The surface covered by this nanobody lay across several strands and loops of a bacterial cupin type-2 domain-containing protein. It combined a patch of aromatic and proline rings with a border of charged and amide side chains.

Target sequence: MKQAINSTGTPMYLTNESEHDYRFGEYGPKYLTKGPRVHFGIVVITPGEAHPCHKHKTQEESFLVLEGECAVYVDGERVLIKQGDYLRCEPGESHLFRNESDKDFKSVFVKAPYSAEKDSVYIDWQPGQPFFKEE

Starting nanobody: QVQLVESGGGMVQPGGSLRLSCAASGFTLSYFLMSWVRRAPGKGPEWVSYISIGGGQTLYADSVKGRFTISRDNAKNTLYLQMNSLKPEDTALYYCARAFWDPMELDYWGQGTQVTVSS

The predicted pose of the binder on its target:
């Protein structure tokens, strides 16, 4: 049985990830929805690639790893996340992702609560530098 | 302090080649997305190319695909743009620029280097 997927006629929203393009073609983020209460998307980071260090001012950001593994530096501390892992970064906790493996890393990401304006702040930090947390 | 200094521009005939360089100081460029942007006479800025943080992904504007190659030398902390088969429409002031993730959210850029393609 096929379900109706025309969201203009109902309050539900149905989409398929294949209907959305990654920002960088084969990798990067893509949003399945922005709002009304969360940002919800999928991110792919290919081997050797990274998402630069950033934090969110008011949003938490959580991840559920669908495929592969990735090193994540949370406030400068390295943790490895792998398929099936859940990670939550609180508002103000910086995170840098680097795929140090030889396979694609794919994860759901959710930012909550929804923010109409950009809530992310890039931090000029990289592994090997001392990390100093702002208050 | 973060600095980006472009060089390698000049005058060249159609069909010629140039290699632009961008020397970075005050940061390690391989931890940032790096872009080349150009501004032709009388036009607004046009994104040309980027190289991903890991160096494994590159993207080019349609107008330069197959002719331009972005690369970097981590030992020299230097970004390059190899430009082959140059056309008069490639005439522009070329800037290298640093971005964290979005190639259009530039936080530092250089003064640019002029490329002129004419007979």
């Amino acid at each position: 049985m096929k379900q109706a997927i025309n969201s203009t006629g109902t309050p539900m929203y149905l989409t398929n990830e294949s209907e959305h393009d990654y920002r960088f073609g084969e990798y990067g983020p893509k949003y399945l929805t922005k709002g009304p209460r969360v940002h919800f998307g999928i991110v792919v980071i290919t081997p050797g690639e990274a998402h630069p260090c950033h934090k969110h001012k008011t949003q938490e950001e959580s991840f559920l790893v669908l495929e592969g593994e990735c090193a994540v530096y949370v406030d400068g501390e390295r943790v490895l996340i792998k398929q099936g892992d859940y990670l939550r970064c609180e508002p103000g906790e910086s995170h840098l992702f680097r795929n140090e493996s030889d396979k694609d890393f794919k994860s759901v990401f959710v930012k909550a609560p929804y923010s109409a304006e950009k809530d992310s702040v890039y931090i000029d930090w990289q592994p090997g530098q001392p990390f100093f947390k702002e208050e | 302090q973060v600095q980006l200094v472009e060089s390698g521009g000049g005058m060249v005939q159609p069909g010629g080649s140039l290699r632009l360089s961008c020397a970075a100081s005050g940061f390690t460029l391989s931890y940032f997305l790096m872009s080349w942007v150009r501004r032709a006479p009388g036009k607004g800025p046009e994104w040309v190319s980027y190289i991903s943080i890991g160096g494994g992904q590159t993207l080019y504007a349609d107008s330069v695909k197959g002719r331009f190659t972005i690369s970097r030398d981590n030992a020299k902390n230097t970004l390059y743009l190899q430009m082959n088969s140059l056309k008069p429409e490639d005439t522009a002031l070329y800037y290298c620029a640093r971005a964290f993730w979005d190639p259009m959210e530039l936080d530092y850029w250089g003064q640019g280097t002029q490329v002129t393609v004419s007979s």

All structures and binding effects described here were predicted by computation, and none was measured. Residues are numbered sequentially along each chain, without an antibody scheme. Each candidate carried mutations in the nanobody's binding loops (CDR1, CDR2 and CDR3) and was compared with the baseline, the best design up to that point.

## Candidate 1: F32N and W101Y

In the starting binder, Phe32 of CDR1 grazed target Asp124 and Gln126, while Trp101 of CDR3 nestled among target residues including Phe24, Pro29, His51 and Pro52. The double mutation was disfavored by the calculation. No reliable pose emerged, but tyrosine may have filled the ring-lined patch less well than the larger indole.

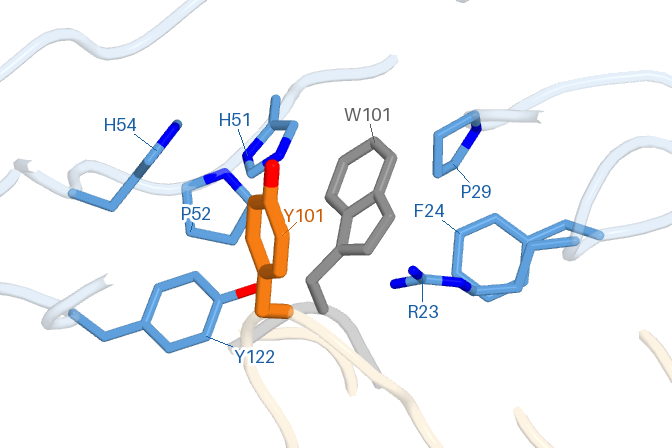
W101Y is overlaid on the earlier pose near target Phe24, Pro29 and Pro52, with the old side chain gray, the new one orange and target residues blue. In every panel, a dashed line is a polar contact in that particular model; the text follows the consensus of the predictions, so the two can differ.

## Candidate 2: Y31F and S52D

Binder Tyr31 in CDR1 rested against target Arg98, Gln126 and Pro127, and Ser52 in CDR2 touched target Tyr27 and hydrogen-bonded to Glu49. The result was a predicted loss. The binder's placement was uncertain, although an aspartate beside the target's glutamate would plausibly be repelled.

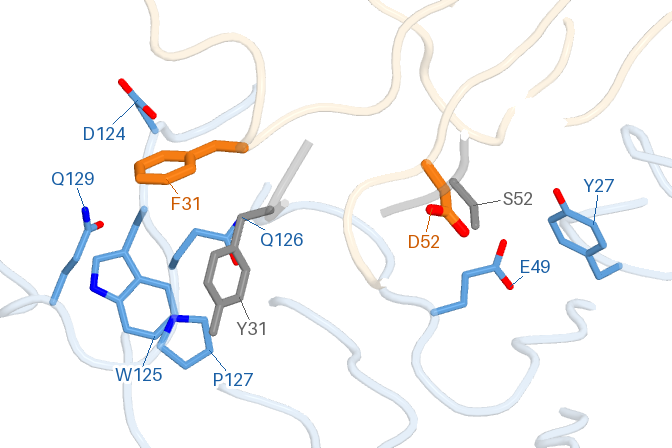
Y31F and S52D are shown with target Tyr27, Glu49 and Gln126.

## Candidate 3: S52K and G54H

Both CDR2 residues had hydrogen-bonded to target Glu49, Gly54 through its backbone. This pair came out behind in the prediction, without a trustworthy pose. Lysine offered a complementary charge, so the added bulk may have been the difficulty.

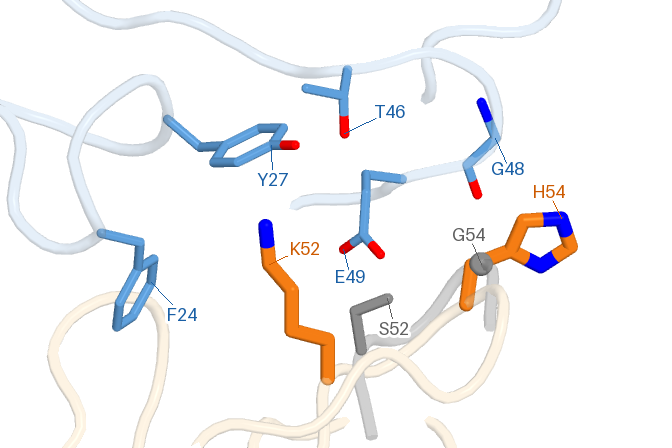
S52K and G54H appear beside target Tyr27, Gly48 and Glu49.

## Candidate 4: Y31N and F100D

Two binder aromatics became small polar residues. Tyr31 had leaned on target Arg98, Gln126 and Pro127, and Phe100 in CDR3 on target Pro52 and Tyr122 through Asp124. The predicted gain was large, and both mutations entered the baseline.

The pose shifted, with Asn31 hydrogen-bonding to target Asp124 and Gln129. Asp100 formed a salt bridge with target Lys118, a hydrogen bond to Tyr122 and a backbone bond to Arg23. These polar pairings probably outweighed the lost salt bridge between binder Arg98 and target Asp124, though neither mutation could be credited alone.

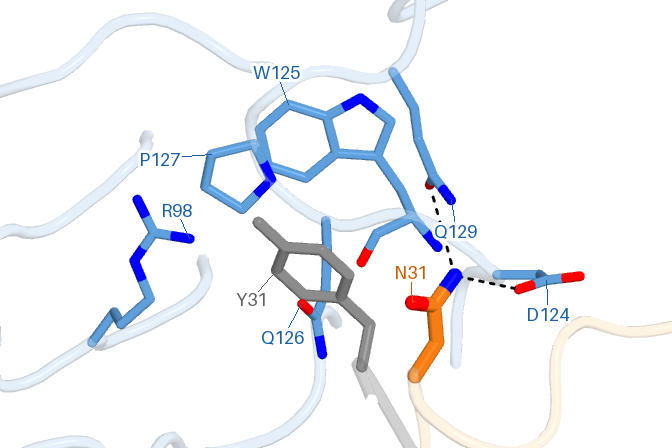
Y31N is shown among target Asp124, Gln126 and Gln129.

## Candidate 5: P103S

Pro103 in CDR3 lay against target Arg23 and Tyr31. Replacing it was expected to hurt. Serine only brushed Arg23, and contacts changed as far away as CDR1, where Thr28 and Phe32 lost interactions with target Asp124. In this setting, the proline ring may have supplied both packing and a useful loop shape.

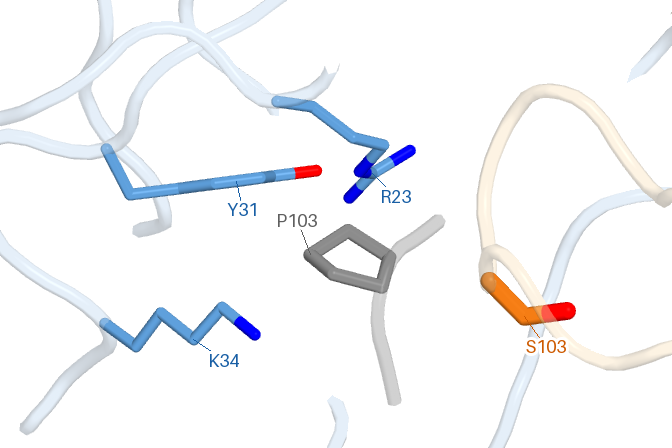
P103S is drawn with target Arg23, Tyr31 and Lys34.

## Candidate 6: G55I and D102N

Gly55 in CDR2 had only faint contact with target Glu49, as did Asp102 in CDR3 with target Arg23, Lys111 and others. The candidate came out level in the prediction and was not kept. Ile55 made a backbone-to-backbone hydrogen bond with target Gly48, and Asn102 settled against target Arg23. The loss of CDR2's backbone bonds to Glu49 may have offset these additions.

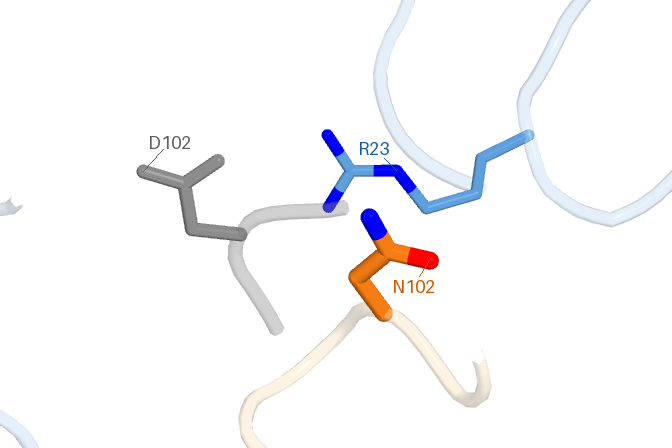
D102N is shown by target Arg23, with the old binder overlaid on the new pose.

## Candidate 7: L33K and D102T

Leu33 in CDR1 sat against target Phe24 and Pro52, while binder Asp102 was only loosely engaged. The calculation disfavored the pair. Lys33 hydrogen-bonded to target His51 but left Phe24, and Thr102 met target Arg23 and Pro29. Binder Asp100 and Trp101 lost their backbone bonds to Arg23, a likely cost alongside the removal of a nonpolar partner for Phe24.

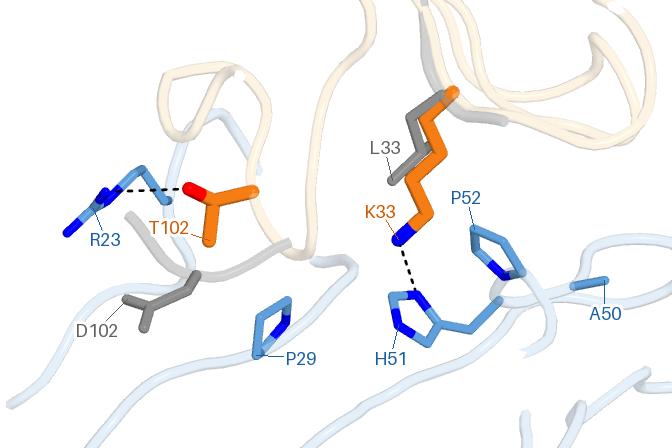
D102T and L33K appear with target Arg23, His51 and Pro52, the old binder overlaid on the new pose.

## Candidate 8: S52H and E105D

Binder Ser52 contacted target Tyr27 and Glu49, and Glu105 in CDR3 lay along target Lys118. A large predicted loss followed. Asp105 stayed by Lys118, but His52 moved to target Pro52 in a shifted pose, and CDR1 lost hydrogen bonds to target Asp124 and Gln129. Histidine may have been too large for the serine's niche.

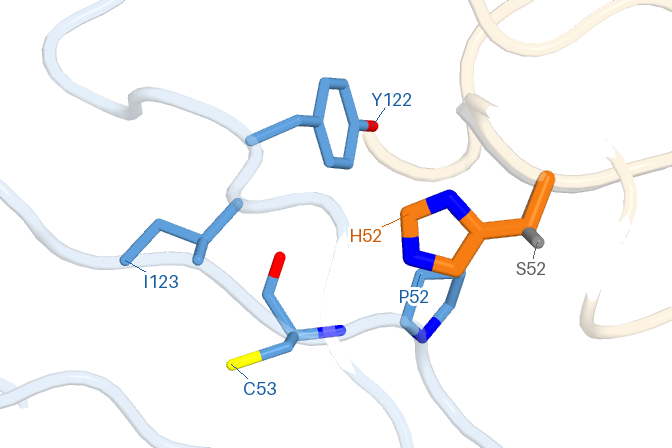
S52H is shown near target Pro52 and Tyr122, with the old binder superposed on the new pose.

## Candidate 9: N31W

Binder Asn31 hydrogen-bonded to target Asp124 and Gln129 and touched Gln126. Tryptophan came out far behind in the prediction. It spread over target Ala50, Pro52, Leu96 and Pro127 and bonded to Gln126, but gave up the asparagine's hydrogen bonds. Broader contact apparently could not replace a compact polar fit.

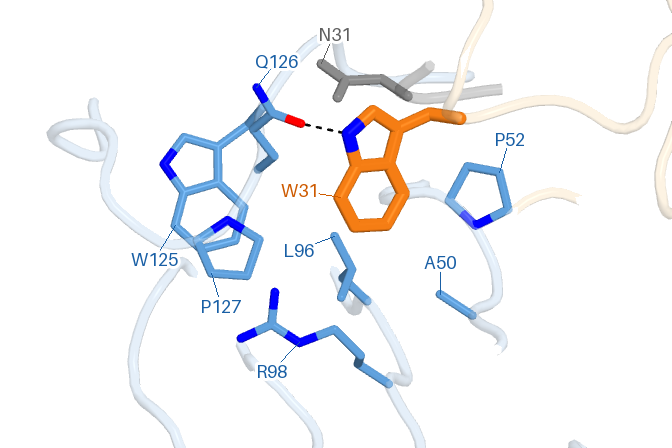
N31W is drawn against target Pro52, Leu96 and Gln126.

## Candidate 10: G26R and G56K

Gly26 in CDR1 scarcely reached target Asp124, and Gly56 in CDR2 made a backbone hydrogen bond to target Glu49. The calculation was essentially indifferent, and the baseline stood. Arg26 remained peripheral and Lys56 kept the backbone bond, although binder Gln57 lost its own. Neither new charge formed a salt bridge, which may explain the lack of benefit.

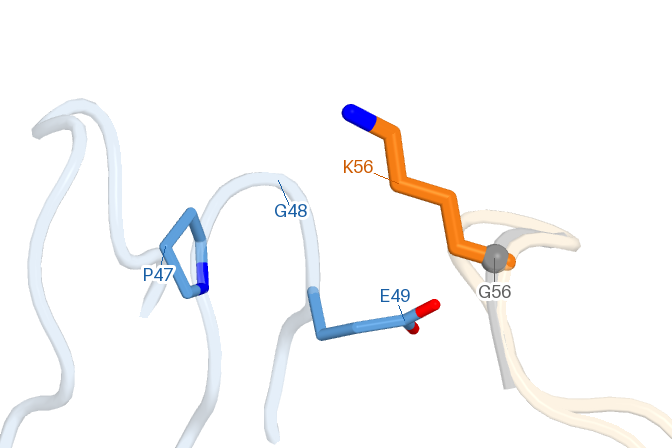
G56K appears beside target Pro47, Gly48 and Glu49.

## Candidate 11: F27H and L59F

Phe27 in CDR1 only skimmed target Asp124, whereas Leu59 in CDR2 pressed on target Phe24. These mutations were expected to hurt badly. His27 stayed marginal, and Phe59 found no lasting contact. Lost packing on Phe24 may have contributed, but the contacts did not explain so large an effect.

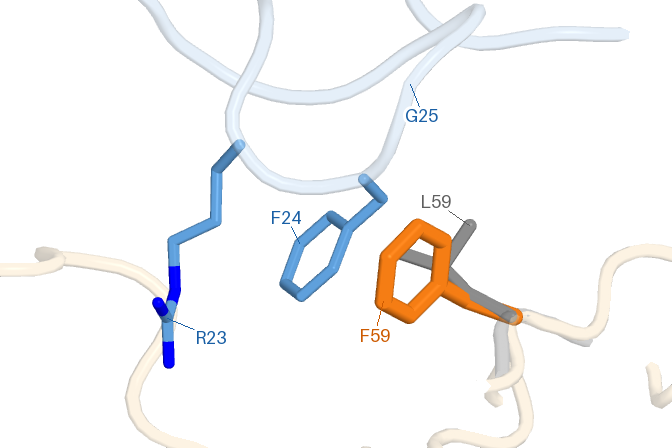
L59F is shown with target Arg23, Phe24 and Gly25.

## Candidate 12: D100N and E105D

Binder Asp100 held a salt bridge to target Lys118 and hydrogen bonds to Arg23 and Tyr122, while Glu105 touched the same lysine. The outcome was a predicted loss. Asn100 retained only packing against Tyr122, and Asp105 took over the salt bridge. A carboxylate thus seemed more useful at position 100, where it could serve both lysine and tyrosine.

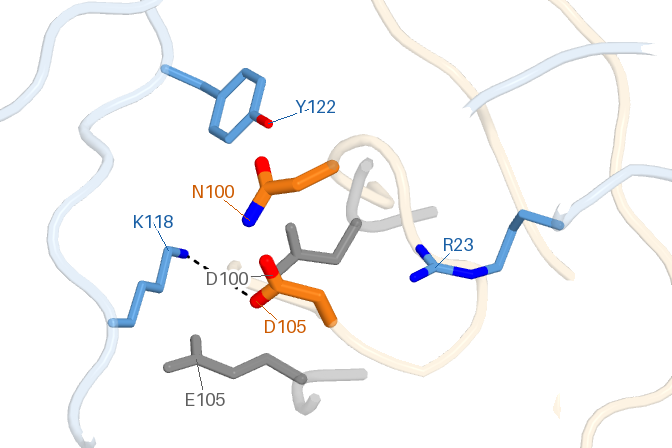
D100N and E105D are drawn with target Arg23, Lys118 and Tyr122.

## Candidate 13: G55N

Binder Gly55, in glancing contact with target Glu49, was now mutated alone. Asparagine was favored by the calculation and joined the baseline. It lay against target Gly48 and bonded to it backbone to backbone, while binder Tyr50 gained a hydrogen bond to target Arg23. Binder Gly54 and Gly56 released Glu49.

Isoleucine had made the same Gly48 bond without a net gain. Either the polar side chain suited this turn better, or D102N had masked a benefit in candidate 6.

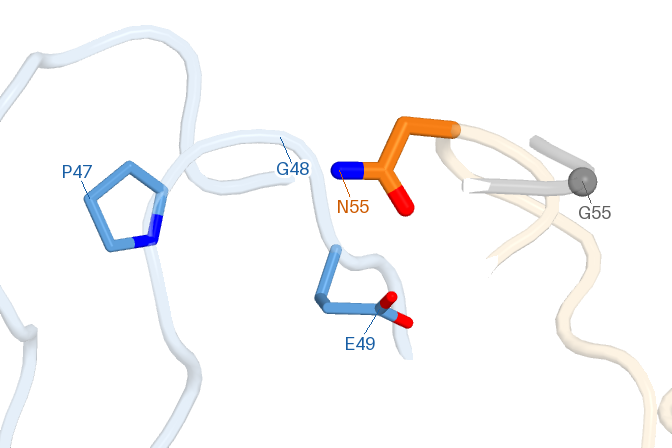
G55N is shown by target Gly48 and Glu49, with the old binder overlaid on the new pose.

## Candidate 14: N31S and L33V

Both mutations shortened CDR1 side chains. Asn31 by now hydrogen-bonded to target Asp124, Gln126 and Gln129, and Leu33 touched target Phe24. The calculation strongly disfavored the change. Val33 still reached Phe24, but Ser31 kept only the Gln126 bond, and binder Thr28, Ser30 and Phe32 also lost contacts. Serine was probably too short to support the network, though valine may have shared the blame.

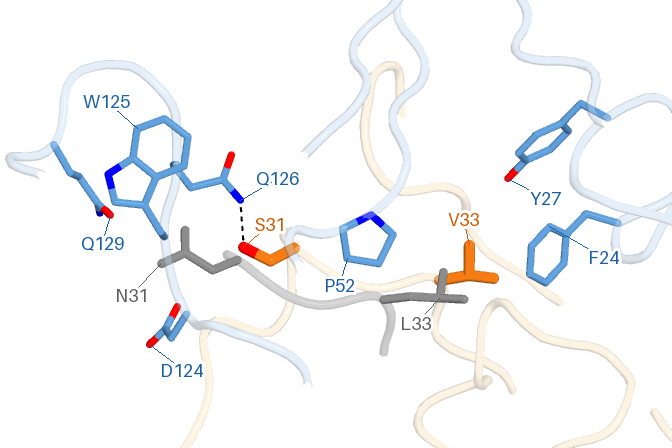
N31S and L33V appear with target Phe24, Asp124, Gln126 and Gln129.

## Candidate 15: F32Y and Q57Y

Binder Phe32 covered target Tyr122, Ile123 and Asp124, and Gln57 in CDR2 rested on target Glu49. The tyrosines came out behind in the prediction. Tyr57 added contact with target Tyr27 as binder Leu59 lost it, and Tyr32 no longer met Ile123. The larger side chains may have displaced existing packing more than they extended it.

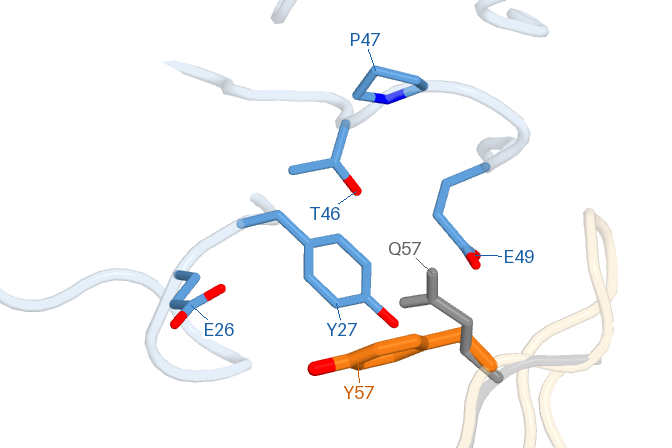
Q57Y is drawn near target Tyr27 and Glu49.

## Candidate 16: A99Q

Ala99 in CDR3 made little contact beyond a light touch on target Arg23. Lengthening it was expected to hurt. Glutamine engaged Arg23 no better, while binder Tyr50 lost its bond to that arginine and Leu59 left target Phe24. The cost was probably indirect, through crowding of neighbors.

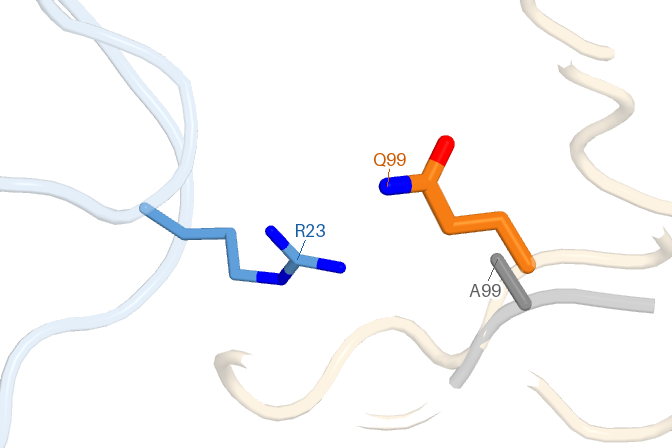
A99Q is shown beside target Arg23.

## Candidate 17: L33Q and E105S

Binder Leu33 adjoined target Phe24, and Glu105 adjoined target Lys118. Their replacement brought a large predicted loss. Ser105 still touched the lysine, but Gln33 only grazed Phe24, and binder Tyr50 lost its bond to target Arg23. Like lysine earlier, a polar residue at position 33 seemed a poor partner for the ring, although neither was tested alone.

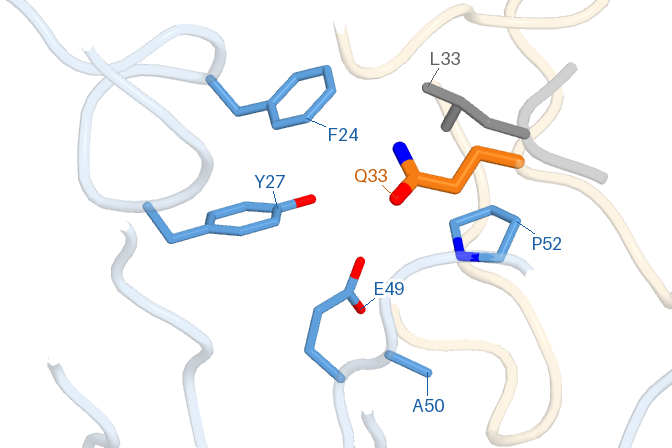
L33Q appears among target Phe24, Tyr27, Glu49 and Pro52.

## Candidate 18: P103S and M104G

In CDR3, Pro103 lay against target Arg23 and Tyr31, while Met104 hardly reached target Lys34. The pair came out ahead in the prediction and was carried forward. Both new residues merely brushed Arg23, and binder Tyr50 gained packing against it, while Gln57 and Glu105 lost contacts with the target.

These changes did not readily explain the gain. P103S alone had been disfavored on an earlier baseline, so glycine may have let the loop relax around the serine, but M104G was never tested separately.

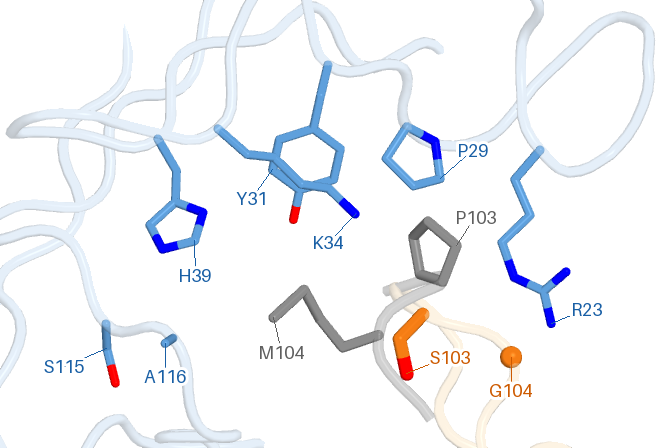
P103S and M104G are shown with target Arg23, Tyr31 and Lys34.

## What the target favored

Candidate 18 was the best design overall, far ahead of the start in the prediction. It carried Y31N, G55N, F100D, P103S and M104G.

Final sequence: QVQLVESGGGMVQPGGSLRLSCAASGFTLSNFLMSWVRRAPGKGPEWVSYISIGNGQTLYADSVKGRFTISRDNAKNTLYLQMNSLKPEDTALYYCARADWDSGELDYWGQGTQVTVSS

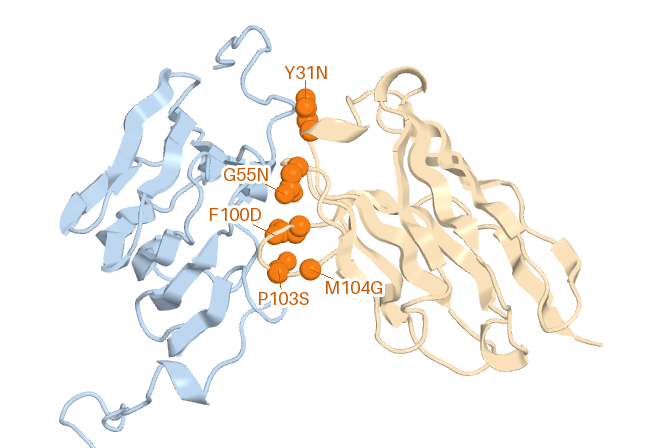
The whole final complex is shown with the target pale blue, the binder pale orange and the side chains that differ from the start as orange spheres.

The predictions favored a nonpolar center flanked by short, well-matched polar side chains. At the center, binder Trp101 spread over target Phe24, Pro29, His51 and Pro52, while binder Leu33, Tyr50 and Leu59 gathered around Phe24. In CDR1, position 31 did best as a compact amide bonded to target Asp124, Gln126 and Gln129, with Phe32 packed alongside.

In CDR3, the favored design placed Asp100 against target Lys118 and Tyr122, with further salt bridges from binder Asp102 to target Lys111 and from binder Asp107 to Lys118. Serine at 103 was favored only in the design that also had glycine at 104. In CDR2, the calculation preferred a small Ser52 beside target Glu49, and Asn55 paired with the backbone of target Gly48.

The predictions went against candidates with bulky or charged residues at binder position 52, polar residues at 33, tryptophan or serine at 31, a longer side chain at 99, or a neutral amide at 100. Many of those mutations came in pairs, so their individual costs remained uncertain. Extra bulk or charge generally brought no expected benefit where a smaller residue already fitted its partners.